# Substitutions in a minibinder for a Dubosiella SPASM domain-containing protein

Target, a SPASM domain-containing protein from Dubosiella (possibly one domain of it): MRKQSPNSQFCGKNKTLFFDCAGNCYPCCSPSIEKTELKIGNIYKNSFSDIVNTLQKNPILYIIRNYGFDPFLKYCNIIGLKYPDKVINGCEICSFLFSKENYFRFIQYAKKTVEEQINENKWIIEGFDC

Starting minibinder: QFVIRIKPVGNKLYIQVNLDALSKASRSNYTFDFFDEKRRKEKDKDERSPFEALLEALEKIIKKALNLVEKKLIQ

Folding the sequences together gives this model.
Amino acid sequence: MRKQSPNSQFCGKNKTLFFDCAGNCYPCCSPSIEKTELKIGNIYKNSFSDIVNTLQKNPILYIIRNYGFDPFLKYCNIIGLKYPDKVINGCEICSFLFSKENYFRFIQYAKKTVEEQINENKWIIEGFDC
Amino acid sequence: QFVIRIKPVGNKLYIQVNLDALSKASRSNYTFDFFDEKRRKEKDKDERSPFEALLEALEKIIKKALNLVEKKLIQ
């Protein structure tokens, strides 16, 4: 298997929703998604409108969708968290960053980063509601 | 180009919903794009819009599809 730098990895698949037989909703169908905290919801517990809104407004998914993993890798360097320097694919780095052990570090960073991005661009946030 | 399909991955079956295709299929709502902020400047303050009615219908379709897949797996 060939391994590559995590900075070159890309994931453009978070514009679709995947529902399993129990109704759980995920942003992708990678086998590693269940190792992450990126579950969106459950169609038997949440309306479809709420699930769509969560996909749109989740700050981690927003950053991945627009900037890839690079902002999170830079943040790893700032906080001194070592990450794999070679990976097979983007799912490997995704499962590392957003695992149960690491998720709390990145969700707060992502929220702040998205908030700063919106303020600098002066976009109207109310347009995201469904 | 699909809106909803069954997606097998290993031993699991997913119902996959493509929001890009759904956005394109809802041409009557030019102010809607799930991921394009510039096109969402007109959010109708009406509590029930045609877009919300579509999402409710899709919810029912998704639940029905999941139930049928579950019953076929028991077969």

All structures and binding outcomes here are computed predictions, with no affinity measurements behind them.

## 1. I61->Q

Binder I61, in helix 3, has no steady contact with the target. What does I61->Q do?

The variant is more likely to bind, by the model, and becomes the running best. Q61 makes no steady contact either, so the interface does not explain the gain.

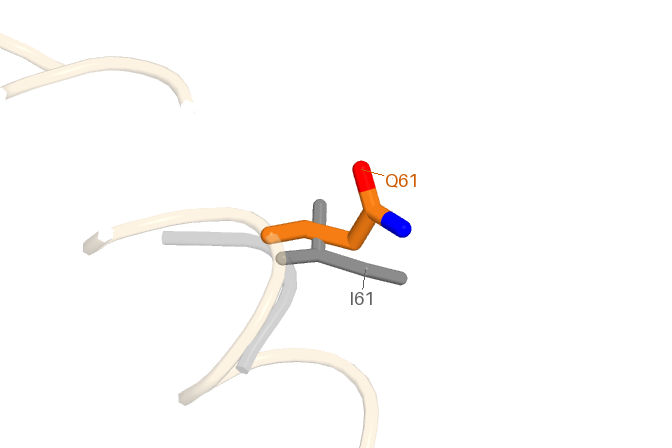
I61->Q, with no target residue near enough to draw; close-ups show old side chains in gray, new ones in orange and target residues in blue. Dashes in these pictures mark polar contacts in a single prediction; the text goes by what most predictions agree on, which may be fewer bonds.

## 2. L19->E

Binder L19, in helix 1, forms a backbone hydrogen bond with target K15 and rests against K15, L17 and V52. How does L19->E fare?

The predicted effect is strongly negative, and the binder cannot be placed with confidence. Burying a charge among these largely nonpolar neighbors is probably costly, even with a lysine nearby.

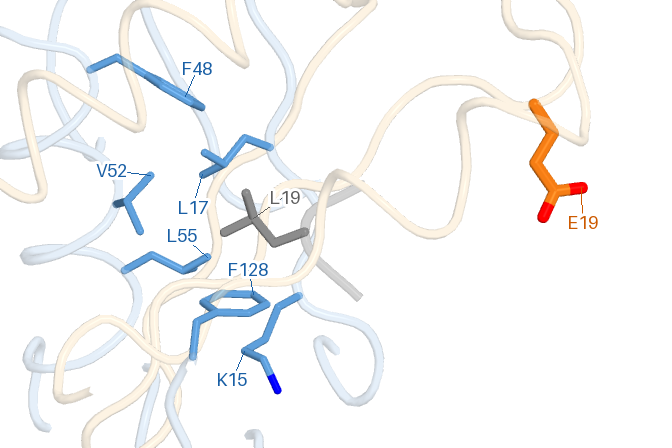
L19->E laid onto the earlier pose, with target K15, L17, F48, V52 and L55.

## 3. F32->L

In helix 2, binder F32 leans on target Q56. Does F32->L make a difference?

The prediction is essentially unchanged, and the running best stays. L32 has no steady target contact, which suggests that touching Q56 is worth little.

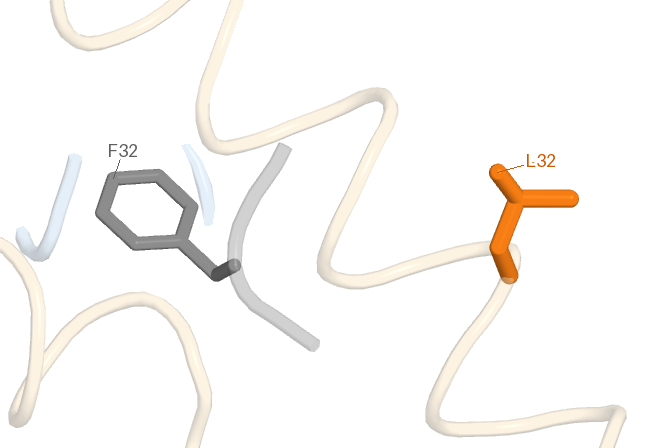
F32->L, with the old binder laid onto the new pose and no target residue near enough to draw.

## 4. L19->I

What if binder L19, beside target K15, L17 and V52, takes the isomeric substitution L19->I?

By the model, this variant is less likely to bind. I19 keeps the backbone bond and the contacts with target K15 and V52, but trades L17 for L55. Isoleucine branches closer to the backbone than leucine, so shape appears to matter here as well as hydrophobicity.

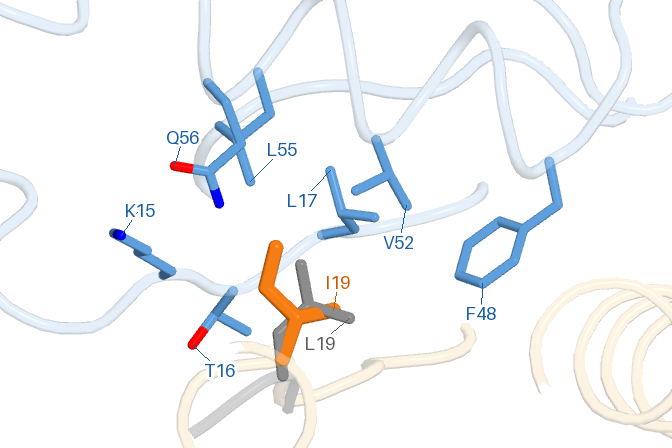
L19->I among target K15, L17, F48, V52 and L55.

## 5. V17->H + N18->Y + F34->Y

Binder V17, in strand 2, shares a backbone hydrogen bond with target L17 and touches F19. Binder N18 grazes target K15 and T16, while binder F34, in helix 2, brushes S49 and V52. What follows from V17->H + N18->Y + F34->Y?

Binding becomes far less likely in the model, which finds no reliable placement. A larger, polar histidine may disturb the pairing of binder and target strands, though either tyrosine could also contribute.

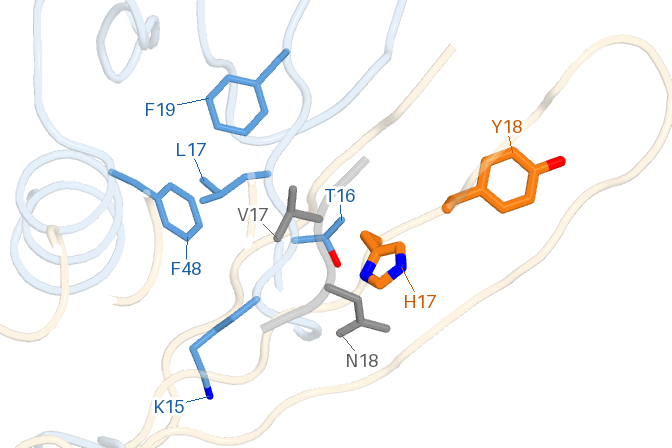
V17->H + N18->Y laid onto the earlier pose, with target K15, T16, L17, F19 and F48.

## 6. I15->V + T31->Y + F32->Y

Binder I15, in strand 2, hydrogen-bonds to target F19 backbone to backbone. In helix 2, binder T31 skims target F128 and binder F32 meets Q56. How does the model treat I15->V + T31->Y + F32->Y?

The predicted effect is positive, and this variant becomes the running best, carrying Q61 with it. V15 keeps the backbone bond, and neither tyrosine touches the target steadily. The contacts offer no explanation, and no single substitution can take the credit.

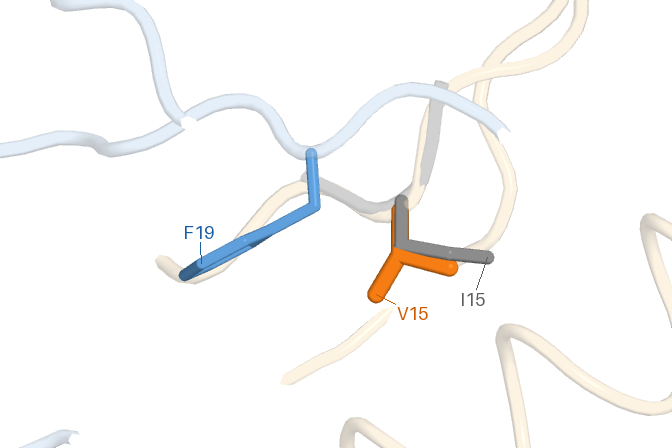
I15->V beside target F19.

## 7. L55->V

From helix 3, binder L55 lies against target F48 and S49. What comes of L55->V?

The model rates binding as less likely. V55 still reaches target F48 but not S49, and binder E59 loses target S47. New contacts from binder L19 to target L17 and binder L22 to target F48 do not compensate. Valine is probably too short for this spot, and it also suits helices less well.

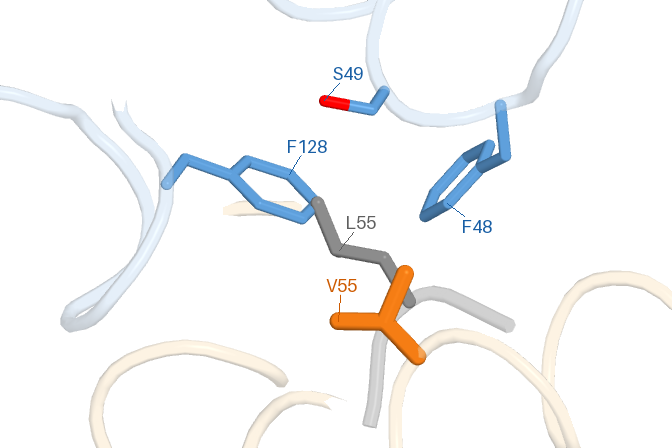
L55->V with target F48, S49 and F128.

## 8. L22->M + E37->N + I62->V

Binder L22 in helix 1 and E37 in a loop have no steady target contacts, whereas binder I62 in helix 3 sits against target F19 and F48. Where does L22->M + E37->N + I62->V lead?

The predicted effect is negative. M22 and N37 remain out of steady contact, and V62 keeps target F19 but exchanges F48 for I43. The pose shifts, and binder E59 loses both target S47 and its hydrogen bond to the F48 backbone. The shorter side chain at 62 is a plausible cause, though it is not tested alone.

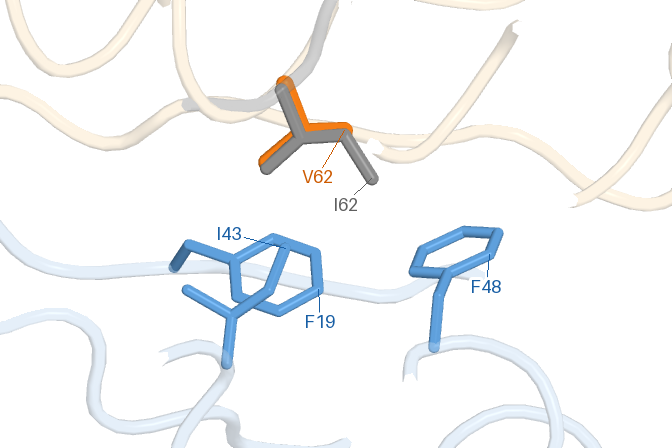
I62->V with target F19, I43 and F48.

## 9. Y14->W

Binder Y14, in strand 2, spreads across target F18, F19, D20 and C29. What does the larger ring of Y14->W bring?

Predicted binding stays about level, so Y14 remains. W14 keeps those contacts and adds target Y26, while binder L19 picks up target L17. The site seems to accept either aromatic ring without rewarding the extra area.

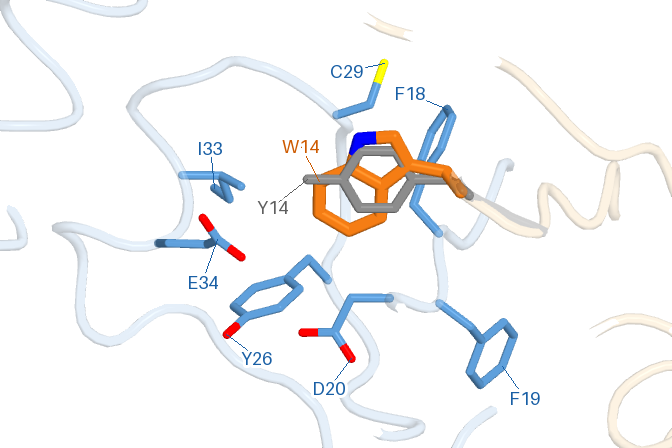
Y14->W with target F18, F19, D20, Y26 and C29.

## 10. A57->K

Binder A57, in helix 3, makes no lasting contact with the target. Does A57->K matter?

The model sees little difference, and the running best is unchanged. The new lysine also lacks steady contacts, probably explaining why its charge is tolerated. A hydrogen bond appears between the backbone of binder F35 and the target's own K57, with no evident benefit.

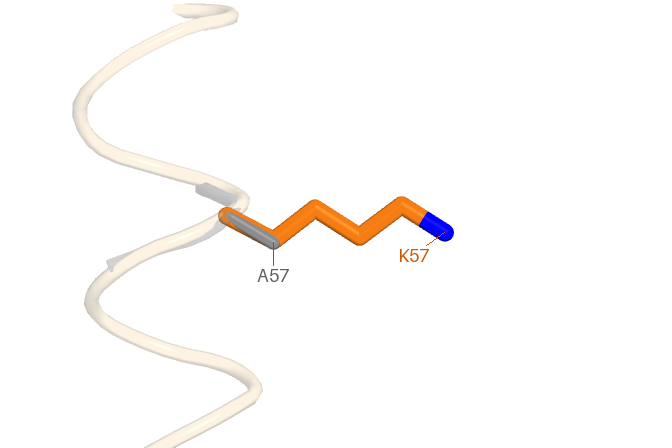
A57->K, with no target residue near enough to draw.

## 11. S23->D + F35->Y + I62->V

Binder S23 in helix 1 has no steady contact, binder F35 in helix 2 just reaches target I125, and binder I62 touches target F19 and F48. What is the result of S23->D + F35->Y + I62->V?

This combination is less likely to bind, by the model. D23 grazes target K15, Y35 has no steady contact, and binder L19 gains target L17 and L55. As in variant 8, V62 swaps target F48 for I43, the pose shifts, and binder E59 loses target S47 and its hydrogen bond to F48. The same pattern with different companion substitutions points toward I62->V.

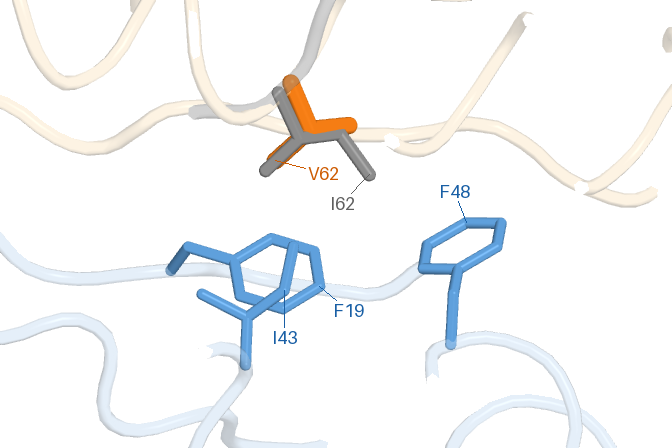
I62->V beside target F19, I43 and F48.

## 12. L19->I + E37->A + K63->D

In the running best, binder L19 bonds to the backbone of target K15 and touches K15 and I125. Binder E37 has no steady contact, and binder K63, in helix 3, lies along target I43 and Y44. What happens with L19->I + E37->A + K63->D?

The predicted effect is large and negative. I19 keeps its contacts and adds target L17, V52 and I124, but neither A37 nor D63 holds the target. The pose shifts: binder L55 and L58 leave target F48 as binder V17 and L22 meet it. L19->I is already unfavorable alone, and the short, acidic D63 may add to the cost by giving up the packing of lysine's long chain.

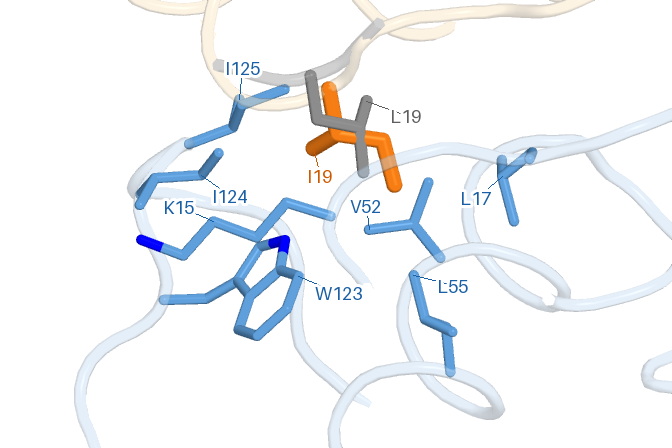
L19->I with target K15, L17, V52, I124 and I125.

## 13. V69->I

Binder V69, in helix 3, makes only glancing contact with target C21. Does V69->I change anything?

Binding is about as likely as before in the model, and V69 stays. I69 has no steady contact, suggesting that this position is peripheral.

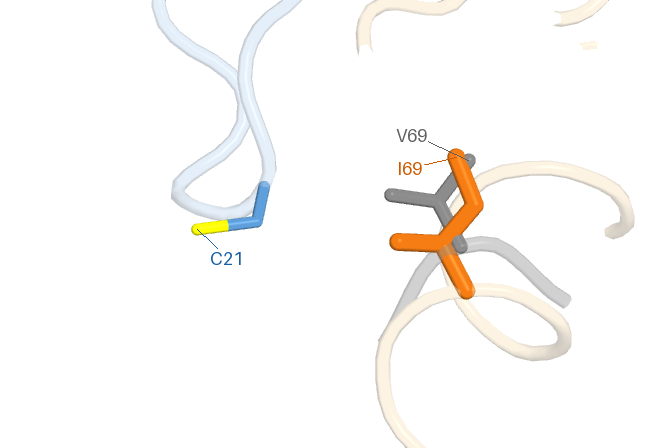
V69->I near target C21.

## 14. Y14->W + Q16->E + L66->R

Binder Y14 covers target F18, F19, D20 and C29, and its strand neighbor Q16 touches target F18. Binder L66, in helix 3, nestles against target F19 and Y44. How does Y14->W + Q16->E + L66->R turn out?

The predicted effect is negative. W14 adds target Y26 and I33, and E16 adds T16, but R66 loses F19 and only brushes C21 and Y44. The pose shifts, with binder L55 leaving target S49 and binder E59 leaving I43 and S47. Since Y14->W alone is neutral, suspicion falls on the new charges, particularly arginine at an aromatic patch.

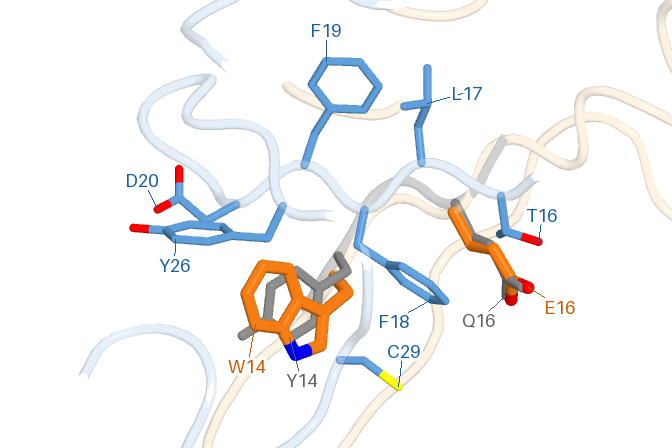
Y14->W + Q16->E with target T16, F18, F19, D20, Y26 and C29.

## 15. D20->K + A53->R + L66->R

Binder D20, in helix 1, touches target K15. In helix 3, binder A53 has no steady contact, and L66 meets target F19 and Y44. What does the model make of D20->K + A53->R + L66->R?

It finds binding much less likely and settles on no trustworthy pose. K20 may be repelled by target K15, and R66 again replaces a nonpolar contact with a charge, but the effects cannot be separated.

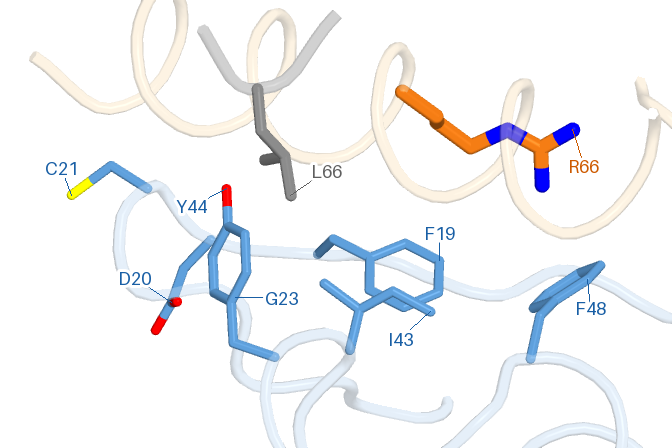
L66->R laid onto the earlier pose, with target F19, C21, I43 and Y44.

## 16. K7->Y + V15->F + L66->W

Binder K7, in strand 1, rests on target F18 and C29. Binder V15 pairs with the backbone of target F19, and binder L66 touches F19 and Y44. How do the aromatic rings of K7->Y + V15->F + L66->W fare?

The variant is far less likely to bind, by the model. Y7 keeps its contacts and F15 its backbone bond, but W66 leaves target F19 and Y44 for D20 and C21. Binder E59 also loses target S47. Tryptophan may be too bulky for the leucine's place, although the other rings could share the blame.

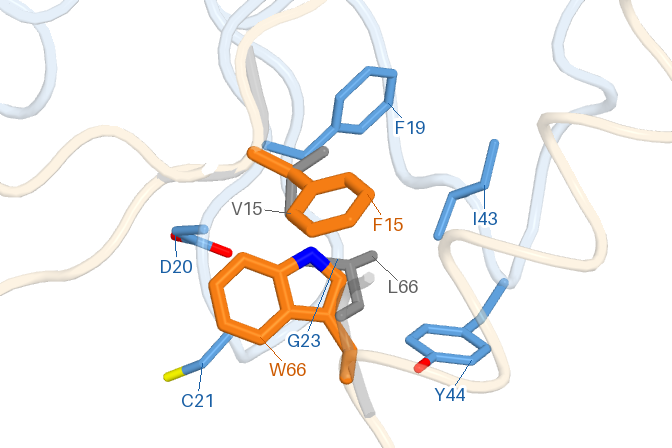
L66->W + V15->F with target F19, D20, C21, I43 and Y44.

## 17. E59->T

Binder E59, in helix 3, touches target I43, S47 and F48 and hydrogen-bonds to the F48 backbone. What is the effect of E59->T?

The prediction is negative. T59 retains only target I43, and binder L55 loses target S49. Binder V17 and L22 gain target F48 without making up the difference. Threonine appears too short to reach the backbone group that glutamate engages.

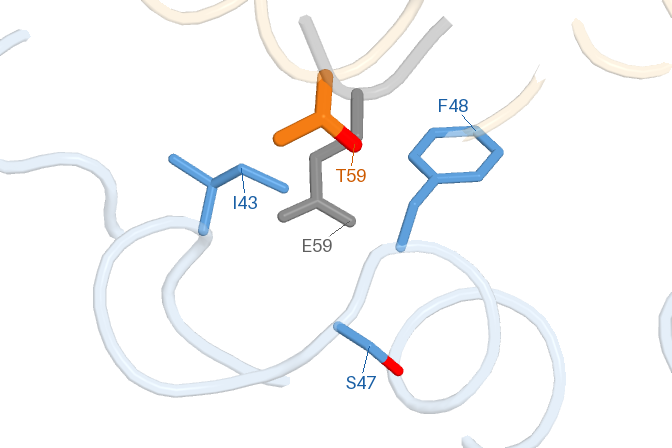
E59->T with target I43, S47 and F48.

## What the target wants

The overall best is variant 6, which carries I15->V + T31->Y + F32->Y + I61->Q. It has a confidently modelled interface and is predicted to be more likely to bind than the starting design.

Final sequence: QFVIRIKPVGNKLYVQVNLDALSKASRSNYYYDFFDEKRRKEKDKDERSPFEALLEALEKQIKKALNLVEKKLIQ

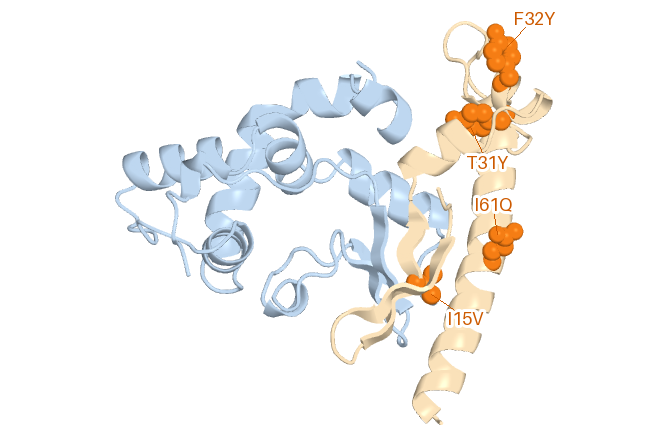
The final complex, with the target in pale blue, the binder in pale orange and side chains that differ from the start as orange spheres.

The predictions favor keeping binder strand 2 paired with target L17 and F19, with compact valines at 15 and 17. Binder position 14 accepts tyrosine or tryptophan over target F18 and C29. Binder K12 forms a salt bridge with target E34, though no variant tests it. At binder position 19, leucine is preferred to isoleucine and strongly preferred to glutamate, and its neighbor D20 suits the charge of target K15.

Along helix 3, the predictions favor nonpolar L55, L58, I62 and L66 over target F48, F19 and Y44. They also favor E59 for its hydrogen bond to the F48 backbone and K63 for its reach along target I43 and Y44. The evidence is direct for 55 and 59, comes from combined substitutions for 62, 63 and 66, and rests on contacts alone for 58.

The changes to avoid are shorter side chains at 55, 59 and 62, a charge at 19, and probably charge or extra bulk at 66. Added contacts alone do not reliably help, and the predicted gains come from substitutions that make no new steady contact with the target.